# An antibody Fv against a DsrE family protein

The target was a DsrE family protein from Candidatus Lambdaproteobacteria.

Target sequence: MKLGILVVNGDQKNHLEGLARAALERGWSVKVFLNDDGVRLLEDPLLPELAQAGAGISFCETSARSLKIALEKVPRSLKRGTQLQHAMLHQFSDQIVVL

Starting Fv, numbered sequentially along each chain: VH: EVQLLESGGGLVQPGGSLRLSCAASGFDFKDHSMSWVRQAPGKGLEWVSAILGRLGLAYYADSVKGRFTISRDNSKNTLYLQMNSLRAEDTAVYYCVKDLLGIGFYYDKESPSWGRGTTVTVSS VL: QSVLTQPPSVSEAPGQRVTIACSGSSSNFEDLDISWYQQLPGKAPTLLIYYDDERPSGVSDRFSGSKSGTSASLAISGLQSEDEADYYCAASSGSKPSVVFGGGTKVTVL

Predicted structure:
Amino acid sequence: MKLGILVVNGDQKNHLEGLARAALERGWSVKVFLNDDGVRLLEDPLLPELAQAGAGISFCETSARSLKIALEKVPRSLKRGTQLQHAMLHQFSDQIVVL
Amino acid sequence: EVQLLESGGGLVQPGGSLRLSCAASGFDFKDHSMSWVRQAPGKGLEWVSAILGRLGLAYYADSVKGRFTISRDNSKNTLYLQMNSLRAEDTAVYYCVKDLLGIGFYYDKESPSWGRGTTVTVSS
Amino acid sequence: QSVLTQPPSVSEAPGQRVTIACSGSSSNFEDLDISWYQQLPGKAPTLLIYYDDERPSGVSDRFSGSKSGTSASLAISGLQSEDEADYYCAASSGSKPSVVFGGGTKVTVL
Repeated sequence: MKLGILVVNGDQKNHLEGLARAALERGWSVKVFLNDDGVRLLEDPLLPELAQAGAGISFCETSARSLKIALEKVPRSLKRGTQLQHAMLHQFSDQIVVL
Repeated sequence: EVQLLESGGGLVQPGGSLRLSCAASGFDFKDHSMSWVRQAPGKGLEWVSAILGRLGLAYYADSVKGRFTISRDNSKNTLYLQMNSLRAEDTAVYYCVKDLLGIGFYYDKESPSWGRGTTVTVSS
Repeated sequence: QSVLTQPPSVSEAPGQRVTIACSGSSSNFEDLDISWYQQLPGKAPTLLIYYDDERPSGVSDRFSGSKSGTSASLAISGLQSEDEADYYCAASSGSKPSVVFGGGTKVTVL
């Protein structure tokens, strides 16, 4: 199964962790896109760890700049994205959850 | 300063068991993935197993799957490798390695740190 | 299942440049992150290069990495006797959390 997780609220860390962990434990393909307030999670060690677990992690570069995230400090495994990566999440996924 | 100190190696018969430990200090242990890498005498490096810090998910090379169990105790800053059903080909130096899966995990350019290794010899 | 192939040995005179190739299977090599390790005799490995071409703090700029197609390369310029060691490439899978090491290359300084 291919699960897409769109994170728009940076306060949803625990839901992201639980959902992504359960999906990864089942061998599902997981992609996460961080947008709007969700990009606040770029500074949280959960995201690089999800990438290490095999999740595809990307984020809206414009949202990150608006929140003054130091992009040079974001791990390379977390990919910069645009509207294209957001649209590709829908094309990739069998199911999408918005957080 | 990051320090990794492996222990628990030794001589064991085929079919036997050993438990390796790695005491870690100098970093926030729970935020980092940890791995075991082994090197047989005169041979190259072989990744054995890894465990994630917060998610706690464990991963194994096919050569050890079902026989070895990696675990961690974040309250004691300690990594473990339980090795069961040991075979002669498991003879190696076993290294504890910080962040092997997550090179560049934090921008601060921390490199993977390797312990000095502990020797496991499986022999009749 | 992935195999990383390195030449077993390379040799060059002091002051010269050597390169070490690391070749992988073609299907997803571009998506892998390549690292390089130096292992001095009797010592644990140390990281020289990560993310294909980045150097950790404290690693000499005589070491450089590159990746193109199905191959990665480590270059050592200004070869010195203390560079005599085994060198390993390693690849991290983006779709499965594992590490694959190359077979290693012994560098000899003539």

Nothing here was measured: every structure and every effect on binding came from computational prediction.

## CDR-H3 and its neighbours

The first mutant combined VH G102T with VL D52M. VH Gly102, in CDR-H3, had only grazed target Gln52, while VL Asp52, in CDR-L2, had formed a salt bridge with target Arg76. Predicted affinity decreased sharply, and the complex could not be modelled reliably. Threonine may have restricted a turn that needed glycine, and methionine gave up the charge, but the two effects could not be separated. The starting Fv remained the working design.

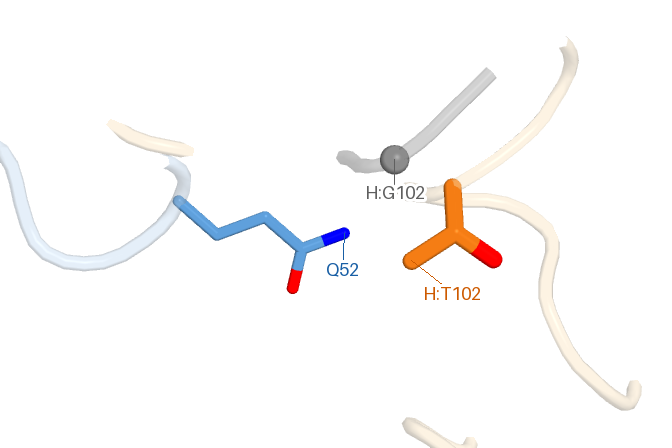
VH G102T beside target Gln52, with the old side chain in gray, the new one in orange and target residues in blue. Throughout, dashed lines are the polar contacts of just the one model drawn; the description keeps to bonds found in a majority of the models.

VH G104N replaced another CDR-H3 glycine, which had brushed target Pro75. The mutant was predicted to bind more tightly and became the working design. VH Asn104 only skimmed target Pro45 and Pro48, but VH Tyr107 now lay against target Glu43 and Asp44, while VL Tyr51 lost a backbone hydrogen bond with target Arg76. The benefit was probably indirect, through a change in how the loop sat.

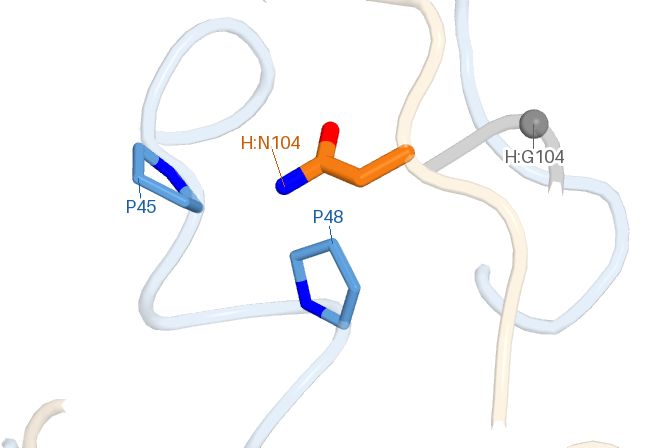
VH G104N with target Pro45 and Pro48, the old binder superimposed on the new pose.

In CDR-H1, VH H32F altered a histidine with no consistent hold on the target. Predicted affinity was essentially unchanged, and the replacement was dropped. The phenylalanine made no lasting contact either, which probably explained the indifference, although VH Phe105 settled against target Lys73 and Val74.

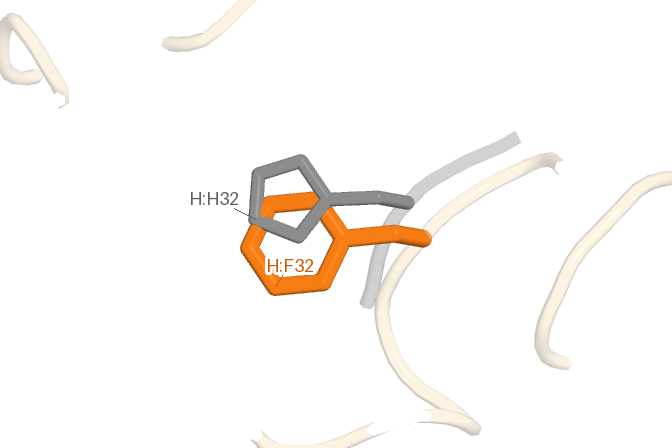
VH H32F, with no target residue near enough to be drawn.

Next, VH Y107V was paired with VL D52N. The tyrosine had rested on target Glu43, Asp44 and Pro45, and the aspartate had been salt-bridged to target Arg76. This mutant was predicted to bind about as tightly as the working design, which was retained. The valine lost hold of the target and the asparagine scarcely reached the arginine. Meanwhile VH Leu57 met target Leu24, and VL Tyr51 recovered its backbone hydrogen bond. Either the lost contacts mattered little or these gains offset them.

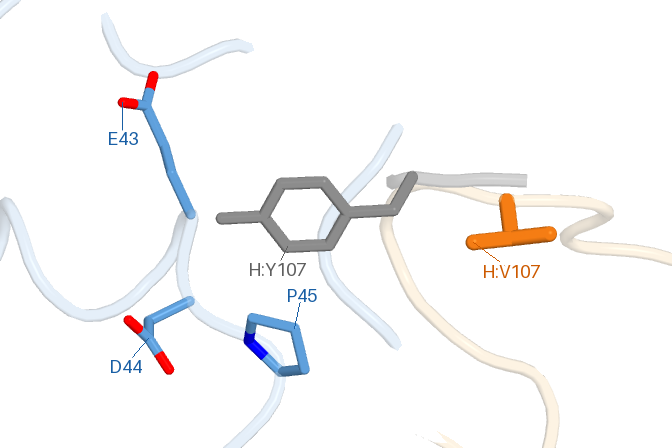
VH Y107V with target Glu43, Asp44 and Pro45.

## CDR-H2 and the light-chain edge

VH L52P replaced a CDR-H2 leucine that had leaned on Glu49 and Ala53 of a target helix. The mutant was predicted to bind far more weakly and was discarded. No dependable pose emerged. Proline lacks an amide hydrogen and constrains the backbone, so it may have both removed the leucine's packing and distorted the adjoining stretch that hydrogen-bonded to target Glu49.

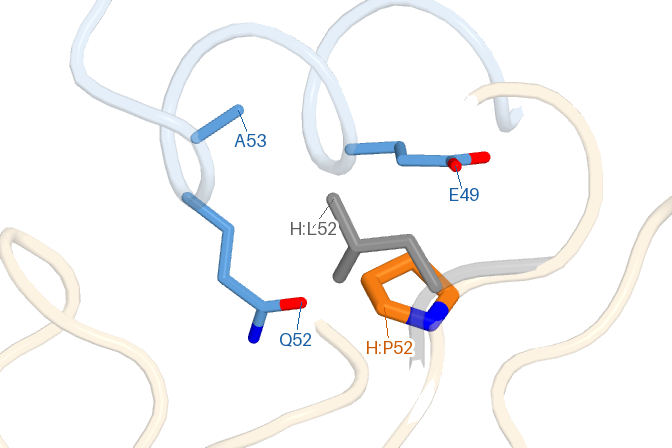
VH L52P with target Glu49, Gln52 and Ala53.

VL Y51E, in CDR-L2, put an acid in place of a ring that had lain against Arg76 in a target loop. Predicted affinity held steady, so the tyrosine stayed. The glutamate kept the packing and added a salt bridge and a backbone hydrogen bond with that arginine, but VL Asp33 lost its own bridge to it. One ion pair had apparently been traded for another.

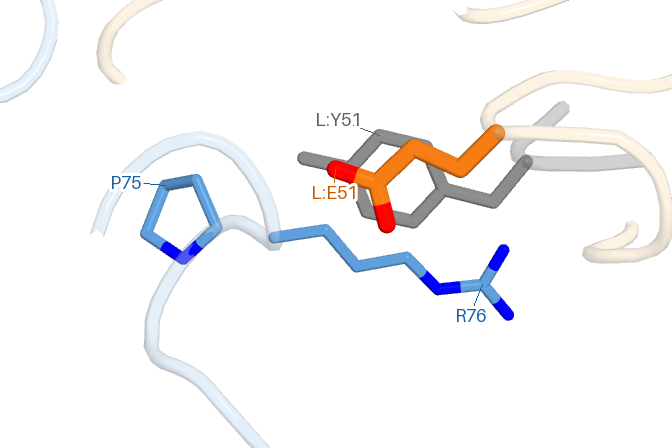
VL Y51E with target Pro75 and Arg76.

Back in CDR-H2 came VH L55Y. The leucine had nestled among target Arg21, Leu46, Glu49 and Leu50, making backbone hydrogen bonds with the arginine and glutamate. A large decrease in predicted affinity followed, and the leucine was kept. The mutant had no credible pose to inspect, but a long, rigid ring with a polar tip plausibly did not fit this partly hydrophobic niche between helices.

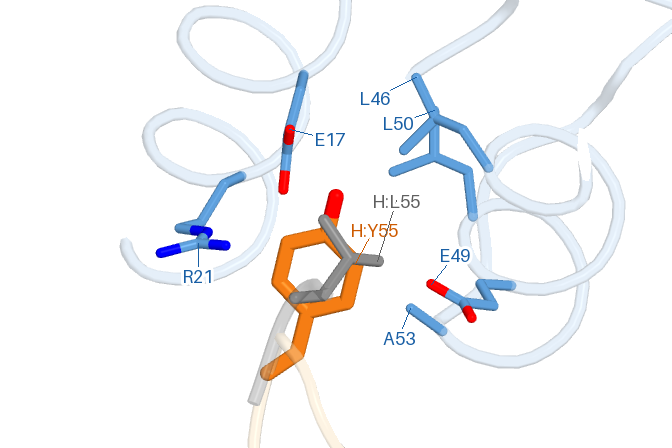
VH L55Y among target Arg21, Leu46, Glu49 and Leu50.

Another mutant joined VH L52V to VL S95D. The leucine had touched target Glu49 and Ala53, and the CDR-L3 serine had grazed target Ala51, Gln52 and Gly54. It was predicted to bind more weakly and was set aside. The valine reached only target Glu49 and the aspartate made no stable contact, although VH Ser33 and VH Tyr59 gained hydrogen bonds. Shorter reach may have contributed, but so may the added charge.

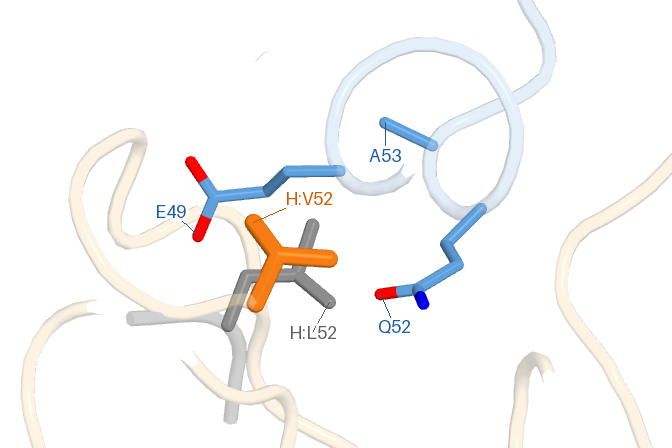
VH L52V with target Glu49, Gln52 and Ala53.

VH L55W returned to the leucine seated among target Arg21, Leu46, Glu49 and Leu50. Predicted affinity decreased steeply, leaving the working design as it was. As with tyrosine, no trustworthy complex was obtained. Together the two mutants suggested that the niche had room for leucine but not for a large aromatic side chain.

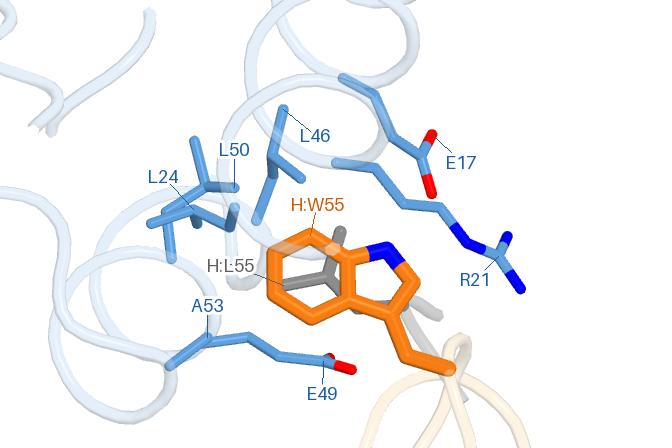
VH L55W among target Arg21, Leu24, Leu46, Glu49 and Leu50.

## Across CDR-H2 and CDR-H3

VH L52V was then combined with VH Y106I. Besides shortening the leucine on target Glu49 and Ala53, this removed a CDR-H3 tyrosine that had hydrogen-bonded to target Glu43 and packed against it, Lys73 and Val74. The pair was predicted to bind much more weakly and was not kept. Its pose was unresolved. Since the earlier valine mutant had still docked, losing the tyrosine's ring and hydroxyl may have deepened the damage, though that replacement was never tested alone.

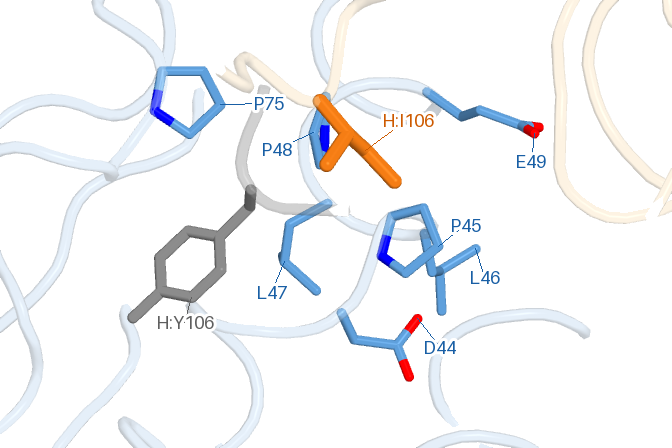
VH Y106I near target Asp44, Pro45, Pro48 and Pro75, the mutant superimposed on the earlier design's pose.

VH R54Y and VH F105R were introduced together. VH Arg54 had formed a salt bridge with target Glu17 and backbone hydrogen bonds with target Arg21 and Glu49, but sat near the like charge of target Lys13. VH Phe105 had no persistent contact in the working design. Predicted affinity increased, and both replacements were carried forward.

VH Tyr54 preserved the backbone bonds and spread over target Lys13, Pro45, Leu46 and Glu49. VH Arg105 lay along target Lys73 and hydrogen-bonded to the backbone of target Glu72, while VH Leu101 and VH Tyr106 also gained hydrogen bonds. Relief of repulsion, broader packing and a new CDR-H3 anchor could each have helped.

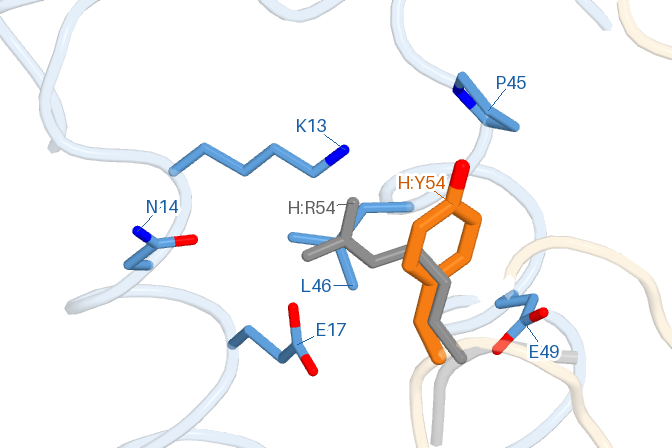
VH R54Y with target Lys13, Glu17, Pro45, Leu46 and Glu49.

VH L57F enlarged a CDR-H2 residue that had touched only target Glu25. This mutant was predicted to bind more tightly and took over as the working design. The ring covered target Arg21, Leu24, Glu25 and Ala53, and VH Tyr54 gained a hydrogen bond to target Lys13. Unlike the niche around VH Leu55, this site seemed to offer spare surface, including the nonpolar stems of charged side chains.

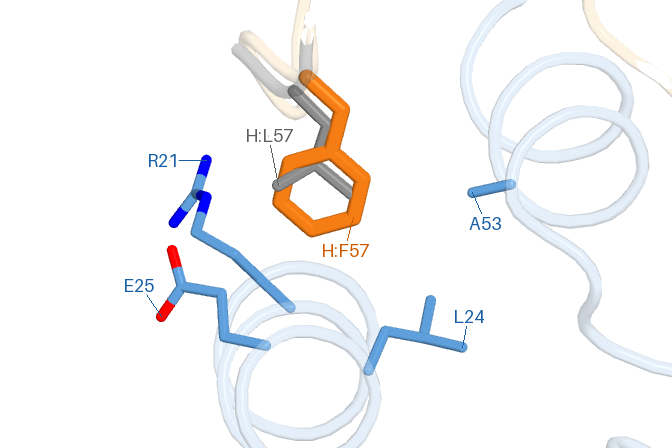
VH L57F with target Arg21, Leu24, Glu25 and Ala53.

VH R105D reversed the charge of the arginine that had touched target Lys73 and bonded to the Glu72 backbone. Predicted affinity decreased, so the arginine stayed. The aspartate still touched the lysine, but formed no salt bridge and lost the hydrogen bond. A long donor able to reach a backbone carbonyl apparently mattered more than opposing the nearest charge.

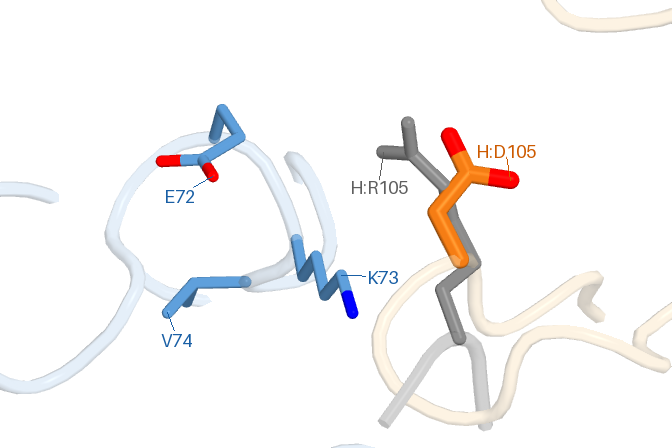
VH R105D with target Glu72, Lys73 and Val74.

## CDR-H2 along the target helices

VH Y54F removed the hydroxyl from a tyrosine that had hydrogen-bonded to target Lys13 and packed on it, Glu17, Pro45, Leu46 and Glu49. Predicted affinity barely moved, and the tyrosine was retained. Phenylalanine kept that packing and the backbone bonds while losing the bond to the lysine, suggesting that the ring counted for more than the hydroxyl.

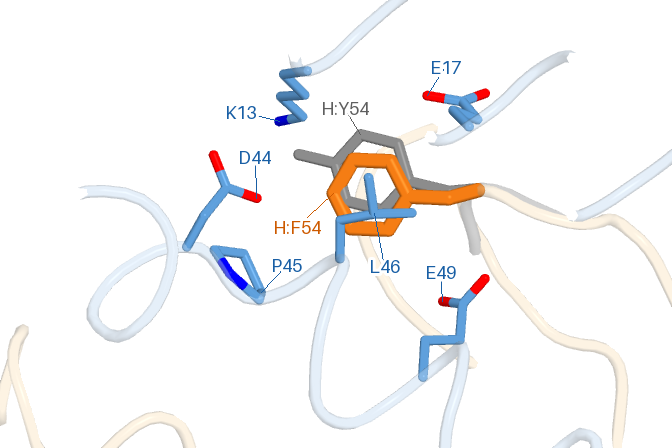
VH Y54F with target Lys13, Glu17, Pro45, Leu46 and Glu49.

VH Y54E replaced the same broadly packed ring, this time alongside VL D33Y, which removed a CDR-L1 salt bridge to target Arg76. The mutant was predicted to bind more weakly, and neither replacement was adopted. VH Glu54 paired with target Lys13 but came close to the negative charges of target Glu17 and Asp44. VL Tyr33 merely rested on target Arg76. Repulsion in this mixed-charge patch, the lost light-chain bridge, or both could have been responsible.

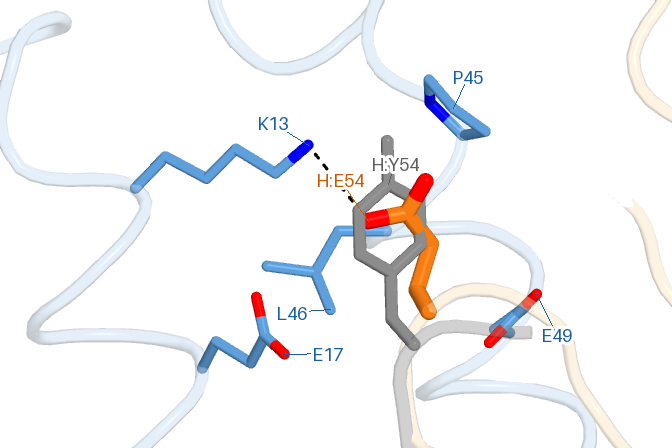
VH Y54E with target Lys13, Glu17, Pro45, Leu46 and Glu49.

VH L52G stripped away a side chain that by then lay against target Glu49 and Gln52. Predicted affinity decreased, and the working design stood. Glycine hardly reached the glutamate, and VH Tyr106 lost its packing on target Ala70. In line with the proline and valine mutants, the position appeared to need leucine's reach.

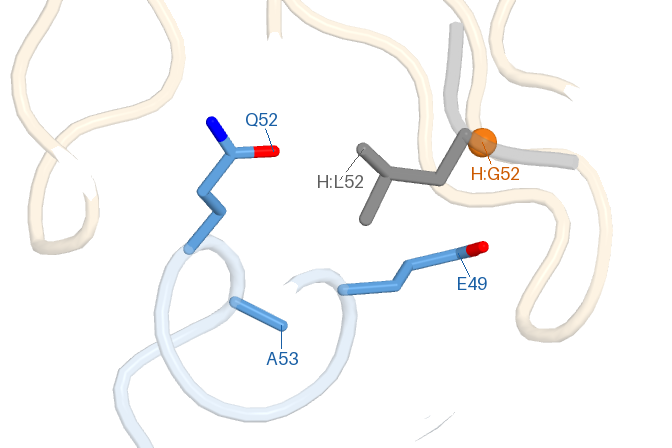
VH L52G with target Glu49, Gln52 and Ala53.

## The assembled interface

The best design carried VH R54Y, L57F, G104N and F105R, with VL unchanged. It was predicted to bind far more tightly than the starting Fv, with a confidently modelled interface.

Final sequence: VH: EVQLLESGGGLVQPGGSLRLSCAASGFDFKDHSMSWVRQAPGKGLEWVSAILGYLGFAYYADSVKGRFTISRDNSKNTLYLQMNSLRAEDTAVYYCVKDLLGINRYYDKESPSWGRGTTVTVSS VL: QSVLTQPPSVSEAPGQRVTIACSGSSSNFEDLDISWYQQLPGKAPTLLIYYDDERPSGVSDRFSGSKSGTSASLAISGLQSEDEADYYCAASSGSKPSVVFGGGTKVTVL

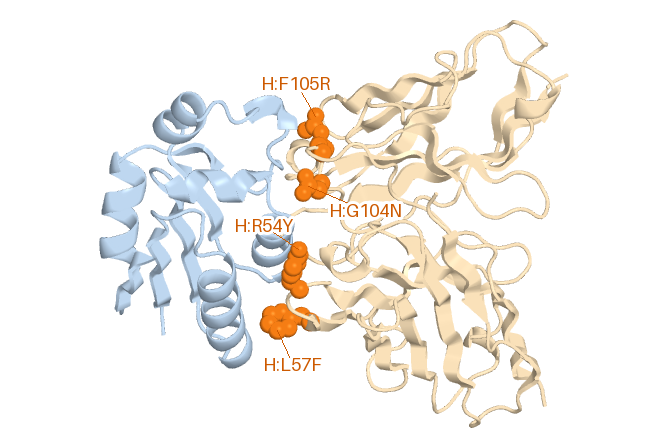
The final complex, with the target in pale blue, the binder in pale orange and side chains that differ from the start as orange spheres.

## What this target wants from a binder

The predictions favored a CDR-H2 fitted closely to the target helices, with the backbone of VH residues 53 to 55 hydrogen-bonded to target Glu49. Leucine was preferred at VH 52 and VH 55. An uncharged aromatic ring suited VH 54, over the mixed charges around target Lys13 and Glu17, and phenylalanine suited VH 57, against target Arg21, Leu24, Glu25 and Ala53.

In CDR-H3, they favored asparagine at VH 104, which ended up bonded to the target Glu43 backbone, and arginine at VH 105, reaching the target Glu72 backbone. The tyrosine at VH 106, spanning target Glu43 and the stretch from Ile69 to Val74, appeared worth keeping. VL Asp33 and VL Asp52 paired with target Arg76, though an additional acid there brought no predicted gain.

The predictions argued against large rings at VH 55, proline or short side chains at VH 52, and aspartate at VH 105. Glutamate at VH 54, isoleucine at VH 106 and threonine at VH 102 were also suspect, but each was seen only alongside another replacement.